# Refining an antibody Fv against a DUF11 domain-containing protein

The target, from an Alcanivoracaceae DUF11 domain-containing protein: MKFLAPLFVALGTTFASALAGAAPVIELNILAEKELVETSPEGEQVRRRVSAADAAPGEVIFYTLRYSNTGDEAARNVRIDNPVPDGTEYQADSAWGDNAEILFSIDGGTTYKGPANLTYETTNNQGRSEQRRAQPEQYNAVRWIVTEIPAGQQGSVGFSVVVQ

The starting antibody Fv: VH: QVQLVQSGSELKKPGASVRISCKASGYSITHFDINWVRQAPGQGLEWMGWINRKTGKPTYAQAFTGRFVFSLDTSVNTAYLQINSLEAGDTAVYYCAREALLVIGGLAYWGQGTLVTVSS VL: QSALTQPPSASGSPGQSVTISCTGTSSDVGGIILVSWYQQHPGSAPKLIIYENNKRPSGVPDRFSGSKSGNTASLTVSGLQAEDEADYYCSSLGPGRRTVFGGGTKLTVL

A model of the two together, with the target as the first chain:
Amino acid sequence: MKFLAPLFVALGTTFASALAGAAPVIELNILAEKELVETSPEGEQVRRRVSAADAAPGEVIFYTLRYSNTGDEAARNVRIDNPVPDGTEYQADSAWGDNAEILFSIDGGTTYKGPANLTYETTNNQGRSEQRRAQPEQYNAVRWIVTEIPAGQQGSVGFSVVVQ
Amino acid sequence: QVQLVQSGSELKKPGASVRISCKASGYSITHFDINWVRQAPGQGLEWMGWINRKTGKPTYAQAFTGRFVFSLDTSVNTAYLQINSLEAGDTAVYYCAREALLVIGGLAYWGQGTLVTVSS
Amino acid sequence: QSALTQPPSASGSPGQSVTISCTGTSSDVGGIILVSWYQQHPGSAPKLIIYENNKRPSGVPDRFSGSKSGNTASLTVSGLQAEDEADYYCSSLGPGRRTVFGGGTKLTVL
């Protein structure tokens, strides 16, 4: 019997051996919110976020991906990927995340690049191939590479979309 | 009301082709990717792939590269699955499906399915 | 690599709870895996009952619940009713927006 199976390496986490207990354990909770504009008792306009149970065309949905490391070791270079939901378009410049490199995909999350390097091939008016820079509305996935998530720590990344 | 309505059942001989339509109503097919799913009689669900709502570029699961062709016709709000060079093993129900708004990774809307029978 | 293993069958009596497992053979090198569950009655299209590991679509009774721990997702059907007799499939969303279905579990209500 072989009890020395290869250690798994996934999602930029480091597996400790079974004798060292658990490796980093990254948990994720996705929150979708929209803003409501309400009038305070004093008559002032205020904005608050509420859970998005539905949405109409033109509404902005704010996605927050809350992560936590419930393991006993730090995780490094953690990749957090999320699709841009169907029925929405990525809102330009909306992705955020402390201590994270932010990348985008136009091929459904197969490849990720920064905006300056995210191009696609098309045919121009002369019938020849050319490369065009993808517009933010064409992004269909977002990747965060979080430098480090210490054991027992938590954080967030996020982005916004416009409902079509 | 979002609906996906598929074309009717087909009876075909080996070597023929079939085209299954999936007509969307209640939304524009340019807003949600269409997935195709196969279910052979008495078997489980097999994901066949999806077609990009904006570019019309298909992505096929490995088992479905070759004889299977996804396409869109946005002028009639319809997705198509064409199966060429039909084999007896292609006998199955074929579904089109899409996600709901605010649902990630889950196919909330399904067509009623199209039975293709290939008799040899 | 995203093969999902389910038990081929499960059973329970009316009013009991039944849990169906879905175990991935993890090789995901990107992102977080999200699991969905489908119910399928004979002759009908699948119906989404759980998405994003533990969320229910509108109209799905709260006696259906999902959870995920490590590489195993679970569907629990509590207060089992006769109409819950169906096939149940898990699925995951992998890199490139590729979907993988589990092999399915036939739930029998005794």

Binder residues are labelled VH or VL and numbered sequentially along each chain, not by an antibody scheme. All structures here are computed, and every effect on binding is a prediction from them, not a measurement.

At the starting site, CDR-H1, CDR-H2 and CDR-L3 gather around the target loop carrying Asp86 and Gly87. CDR-H3 lies against a largely nonpolar surface that includes target Ile61, Pro83, Pro85 and Val163. CDR-L1 and CDR-L2 meet the target strand bearing Leu28 and Ile30. The starting design is our first running best.

## 1. VH F32L

VH Phe32, in CDR-H1, rests against target Asp86 and Gly87. The predicted affinity with F32L trails that of the running best.

Leucine keeps the Asp86 contact but loses Gly87. The pose shifts, and the backbone hydrogen bond between VH His31 and target Gly87 is among the losses. Glycine leaves its backbone exposed, and a flat ring probably covers it better than a branched side chain does.

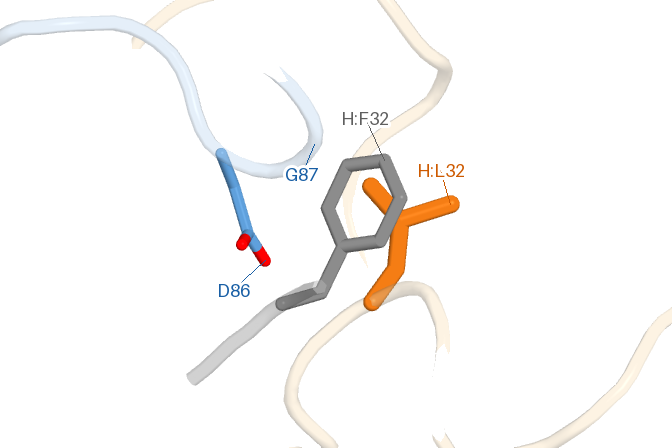
VH F32L beside target Asp86 and Gly87, with the old side chain gray, the new one orange and target residues blue. Here and below, any dashes link polar atoms that lie close in one sampled model; the description keeps to bonds found in a majority of the models.

## 2. VL I32K

VL Ile32, in CDR-L1, packs against target Leu28. In the presence of I32K, modelled binding appears greatly diminished.

The mutant has no reliable pose, so we cannot read its contacts. A plausible cause is the cost of drawing a charged amine out of water and into nonpolar surroundings.

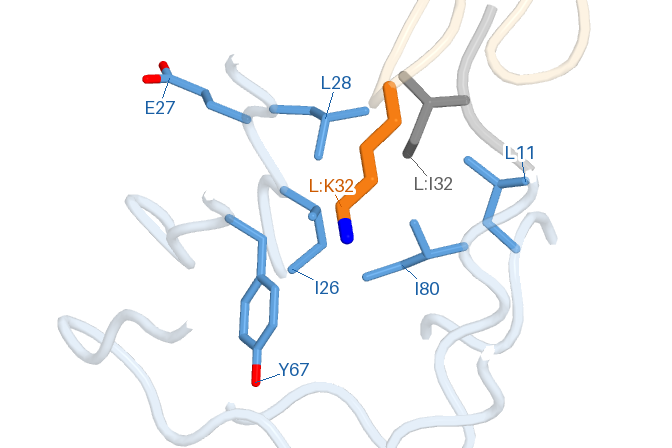
VL I32K, laid onto the earlier design's pose, near target Ile26, Leu28 and Ile80.

## 3. VH L102V

Next we look at L102V in CDR-H3, where VH Leu102 contacts target Asp54 and Ile61. The predicted call is a large reduction in binding.

Valine only grazes target Ala52, Ala53, Ile61 and Tyr63, and in the shifted pose VH Arg53 stops packing against target Asp86. Valine is nonpolar too, but it is shorter and branches nearer the backbone, which suggests that shape matters here.

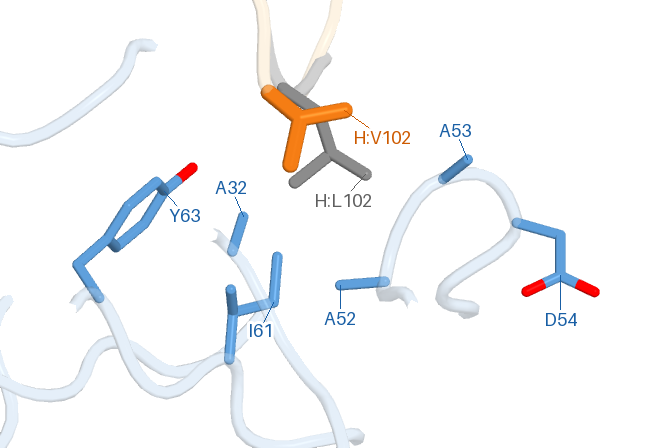
VH L102V among target Ala52, Ala53, Asp54, Ile61 and Tyr63.

## 4. VH L102A and VL I32V

This mutant trims both VH Leu102, which meets target Asp54 and Ile61, and VL Ile32, which meets target Leu28. It is predicted to be a worse binder than the running best.

VL Val32 still reaches Leu28, whereas VH Ala102 merely brushes target Ala52, Ile61 and Tyr63. Lost CDR-H3 packing is the likelier cause, though neither swap is isolated. The drop is smaller than with L102V, so side-chain length alone may not set the penalty.

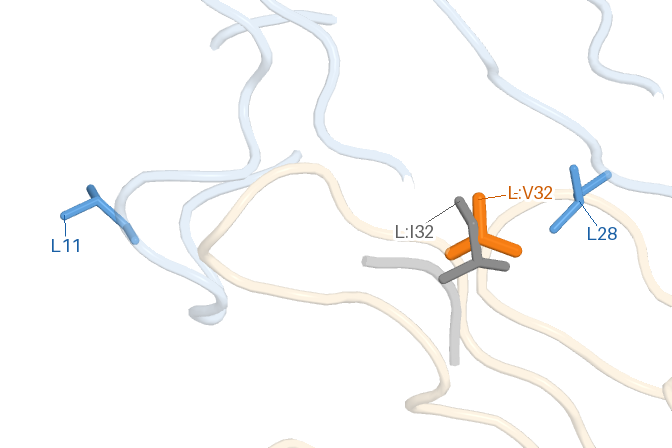
VL I32V beside target Leu11 and Leu28.

## 5. VH L102Q

Glutamine now replaces the VH leucine that lies against target Asp54 and Ile61. With L102Q present, the binder's hold is expected to loosen sharply.

No dependable pose emerges. Glutamine has enough reach, but its amide needs hydrogen-bond partners that the surface around target Ile61 may not supply.

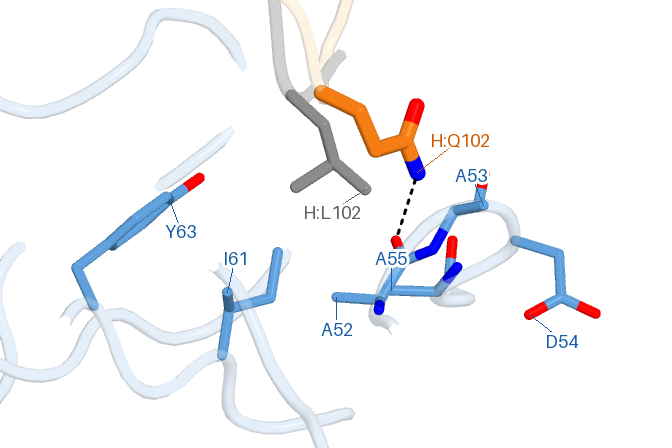
VH L102Q with target Ala52, Asp54, Ile61 and Tyr63.

## 6. VL E52P

VL Glu52, in CDR-L2, makes only glancing contact with target Ile30. Carrying E52P, the binder is predicted to bind worse than the running best.

Proline makes no lasting contact, and the pose moves. So faint a lost contact explains little. Proline restricts the backbone and removes an amide hydrogen, which may disturb the loop.

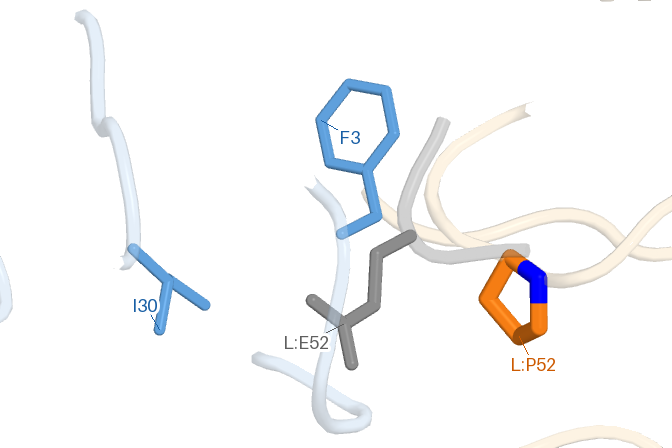
VL E52P near target Phe3 and Ile30.

## 7. VH D33S

VH Asp33, in CDR-H1, hydrogen-bonds through its backbone to target Asp86, while their negative side chains sit close together. The computed affinity conferred by D33S exceeds that of the running best, and the swap is carried forward.

Serine keeps the backbone bond without the charge, and VH Arg53 gains a hydrogen bond to the backbone of target Thr88. Relief of repulsion is the likely explanation: a residue can make a useful backbone contact while its side chain works against it.

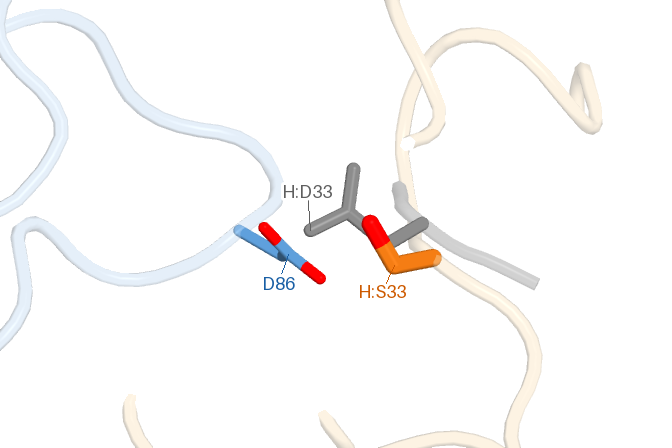
VH D33S next to target Asp86.

## 8. VL N53S and VL L93P

VL Asn53 in CDR-L2 lightly touches target Leu28, and VL Leu93 in CDR-L3 skims target Pro83. With N53S and L93P together, predicted binding appears diminished.

Neither replacement holds a steady contact, although VL Arg97 gains a hydrogen bond to the backbone of target Val84 as the pose shifts. Proline may distort CDR-L3, or the asparagine may matter more than it looks. This pair cannot tell us which.

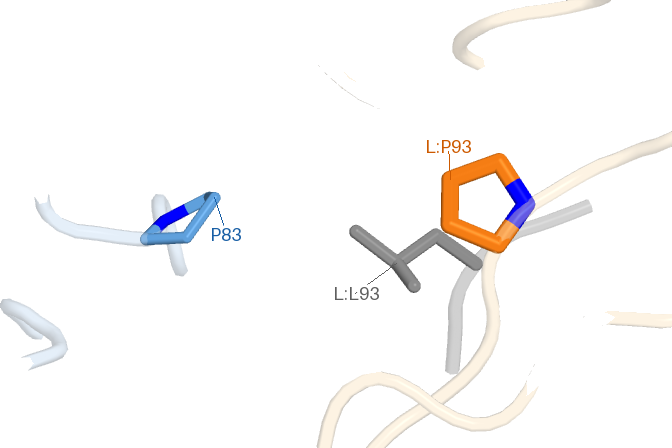
VL L93P beside target Pro83.

## 9. VH H31R

Consider H31R in CDR-H1, where the backbone of VH His31 hydrogen-bonds to that of target Gly87. The prediction is essentially no change in binding, so the running best stands.

Arginine preserves that bond, which needs no particular side chain, and leans on target Gln164. Elsewhere, VH Ile104 meets target Tyr63 and VL Asn53 bonds to the backbone of target Leu28, while VH Arg53 releases target Thr88. These changes may simply cancel.

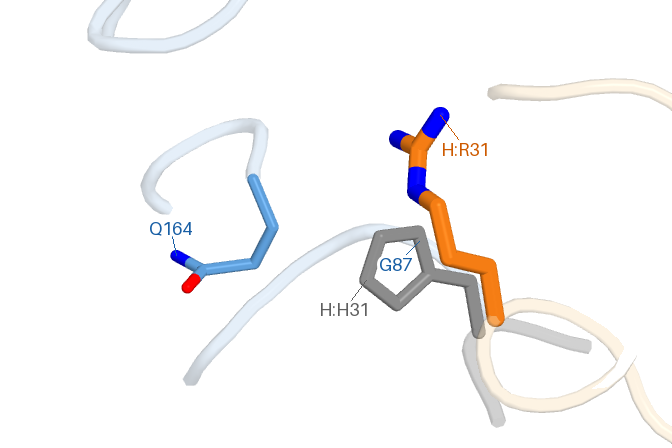
VH H31R with target Gly87 and Gln164.

## 10. VH H31R and VH T55L

H31R returns at the position bonded to target Gly87, joined by T55L in CDR-H2, where VH Thr55 has no stable target contact. This mutant is predicted to be a better binder than the running best, and both swaps are kept.

VH Leu55 packs against target Asn140, and VH Arg31 retains the backbone bond. VH Ser33 and VH Asn52 gain hydrogen bonds to target Asp86, while VH Arg53 loses its salt bridge there and its bond to target Thr88. Since H31R alone is neutral, T55L seems to make the difference, perhaps through packing or the altered pose, though it is never tested without Arg31.

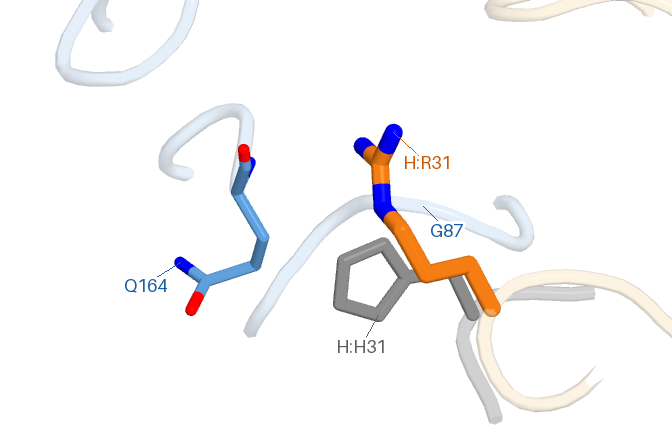
VH H31R in the double mutant, with target Gly87 and Gln164.

## 11. VL I32F and VL N54S

VL Ile32 now contacts target Leu28 and Ile80, while VL Asn54 in CDR-L2 just reaches target Asn29. With I32F and N54S present, the binder's grip is expected to stay about the same. Neither swap is kept.

The pose shifts, and neither new residue engages the target steadily. The isoleucine's packing therefore looks dispensable, unless the swaps offset each other.

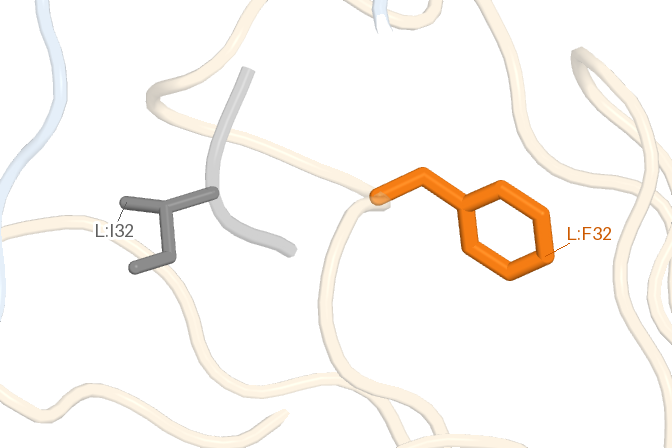
VL I32F, with the old binder laid onto the new pose and no target residue close enough to draw.

## 12. VH L102Y

In the running best, VH Leu102 sits against target Ala52 and Ile61. Carrying L102Y, the binder is predicted to bind far worse.

Tyrosine gives up those partners for target Ala53, and the pose moves. Its large, rigid ring probably cannot fit where leucine does. Alongside the smaller and more polar replacements, this points to a closely fitted nonpolar spot.

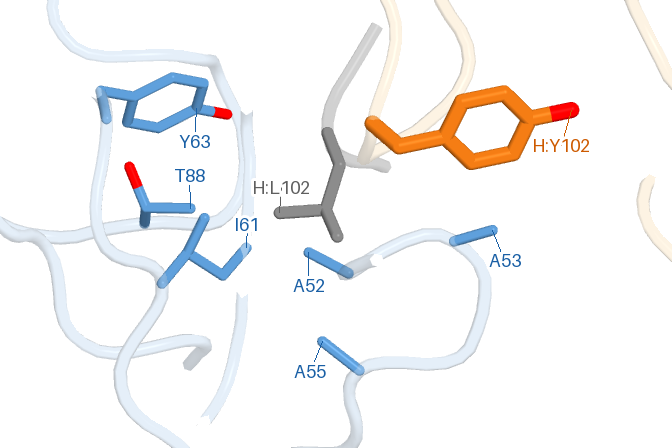
VH L102Y among target Ala52, Ala53, Ile61 and Tyr63.

## 13. VH R31K

VH Arg31 meets target Gly87 backbone to backbone. The modelled affinity with R31K roughly equals that of the running best, so arginine stays.

Lysine keeps that hydrogen bond and adds another to the backbone of target Gln164, without evident benefit. Histidine, arginine and lysine behave alike here, consistent with the backbone doing the work.

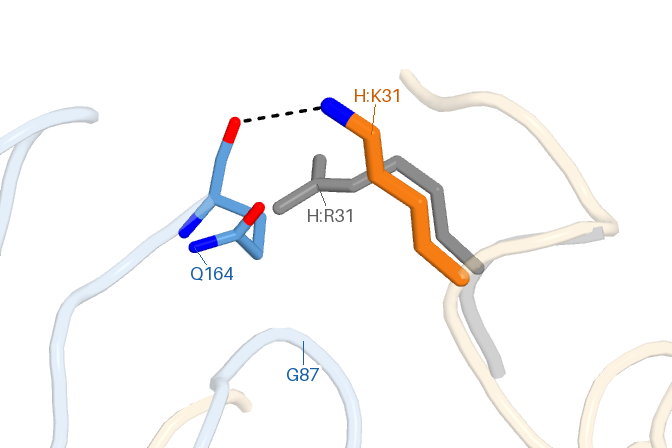
VH R31K with target Gly87 and Gln164.

## 14. VL R97F

VL Arg97, in CDR-L3, forms a salt bridge with target Asp86 and packs against target Pro83 and Gly108. In the presence of R97F, predicted binding appears enhanced, and this mutant becomes the running best.

Phenylalanine lies across target Asp81, Asn82, Pro83, Gly108, Gly109 and Ala141. In the shifted pose, VH Arg53 regains its salt bridge with target Asp86, while VH Asn52 loses its bond there and VH Leu55 leaves target Asn140. Proline, glycine and alanine offer a good surface for an aromatic ring, and the trade is probably affordable because another arginine takes over the charge pairing.

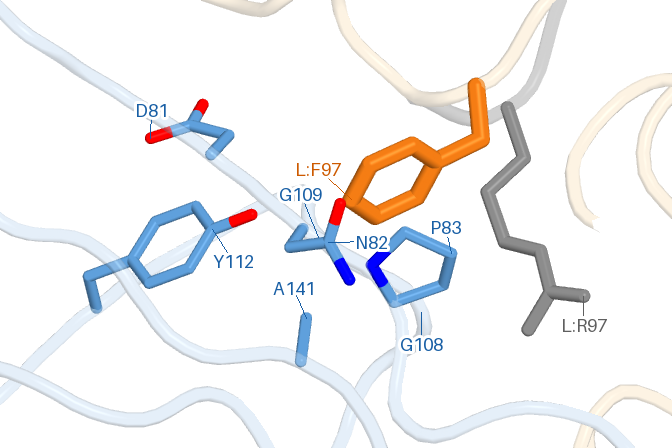
VL R97F, with the old binder laid onto the new pose, among target Asp81, Asn82, Pro83, Gly108, Gly109 and Ala141.

## 15. VL I32T

We turn to I32T, which puts a small polar residue where VL Ile32 touches target Leu28 and Ile80. The predicted call is little effect on binding, and isoleucine stays.

Threonine retains only Leu28. VL Lys68 and VL Gly70 lose their links to target Glu27, and VH Arg53 loses its salt bridge. New packing of VH Arg31 on target Gln164 and VH Leu55 on target Gly108 may compensate.

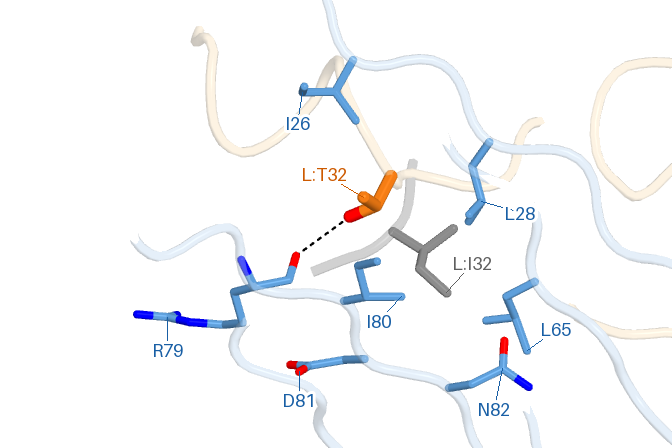
VL I32T near target Ile26, Leu28 and Ile80.

## 16. VL I32L

This swap moves the branch point of the VL side chain facing target Leu28 and Ile80. The I32L mutant is computed to be about as good a binder as the running best, and it is not adopted.

Leucine contacts target Ile26 and Leu28. VL Asn53 loses its hydrogen bond to the Leu28 backbone, and VL Lys68 its salt bridge with target Glu27. The tolerance for several uncharged residues suggests that charge is what I32K pays for.

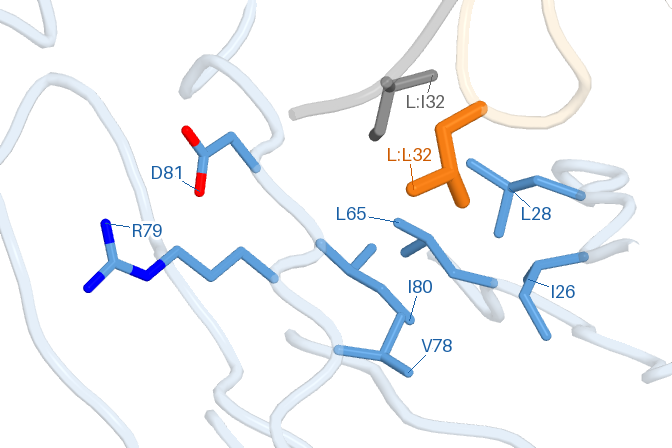
VL I32L near target Ile26, Leu28 and Ile80.

## 17. VL V29Y

VL Val29, in CDR-L1, has no persistent contact with the target. With V29Y present, the binder's hold is predicted to remain much the same, so valine stays.

The pose shifts, but tyrosine finds no steady partner either. Extra bulk presumably adds little when it does not engage the target.

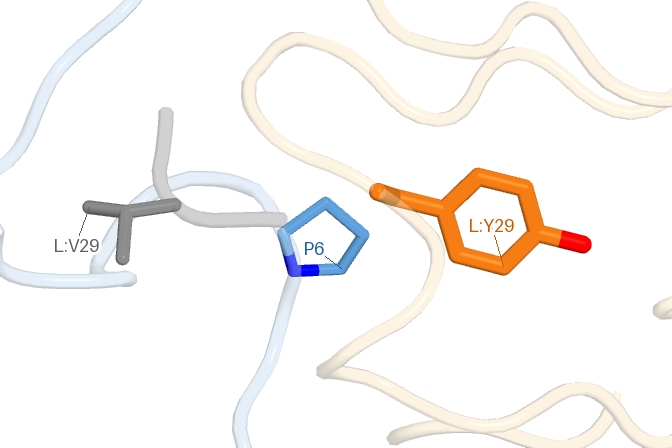
VL V29Y, with the old binder laid onto the new pose, near target Pro6.

## What this target wants from a binder

The overall best design is mutant 14, carrying VH H31R, VH D33S, VH T55L and VL R97F. It is predicted to bind far better than the starting design, and its interface is modelled with confidence.

Its sequence: VH: QVQLVQSGSELKKPGASVRISCKASGYSITRFSINWVRQAPGQGLEWMGWINRKLGKPTYAQAFTGRFVFSLDTSVNTAYLQINSLEAGDTAVYYCAREALLVIGGLAYWGQGTLVTVSS VL: QSALTQPPSASGSPGQSVTISCTGTSSDVGGIILVSWYQQHPGSAPKLIIYENNKRPSGVPDRFSGSKSGNTASLTVSGLQAEDEADYYCSSLGPGFRTVFGGGTKLTVL

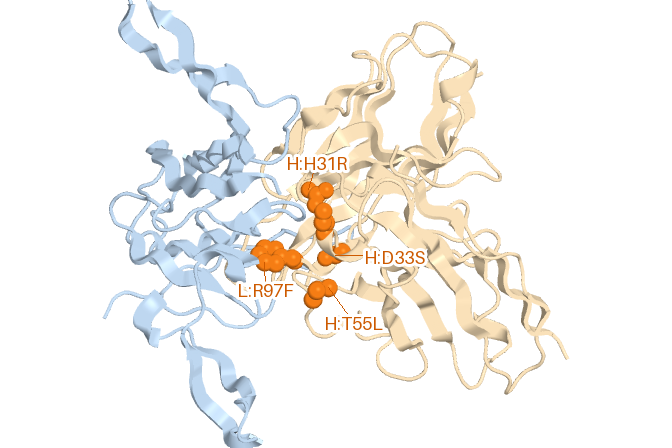
The whole final complex, with the target pale blue, the binder pale orange and side chains that differ from the start as orange spheres.

The predictions favor well-fitted nonpolar side chains at the main packing positions: leucine at VH 102 against target Ala52 and Ile61, phenylalanine at VH 32 over target Asp86 and Gly87, and phenylalanine at VL 97 on the patch around target Pro83 and Gly108. VH Leu101, VH Ile104 and VL Leu34 add further packing, though no mutant tests them. Leucine at VH 55 also seems helpful, but it has no steady contact in the final model.

Around target Asp86, the favored arrangement is a small, neutral hydrogen-bond donor at VH 33, with VH Arg53 supplying the opposite charge. There is more freedom at VH 31, which bonds through its backbone, and at VL 32, which accepts several uncharged side chains.

The predictions argue against an acidic residue at VH 33, lysine at VL 32, and smaller, polar or bulky aromatic replacements for VH Leu102. Proline is also disfavored at VL 52, and possibly at VL 93.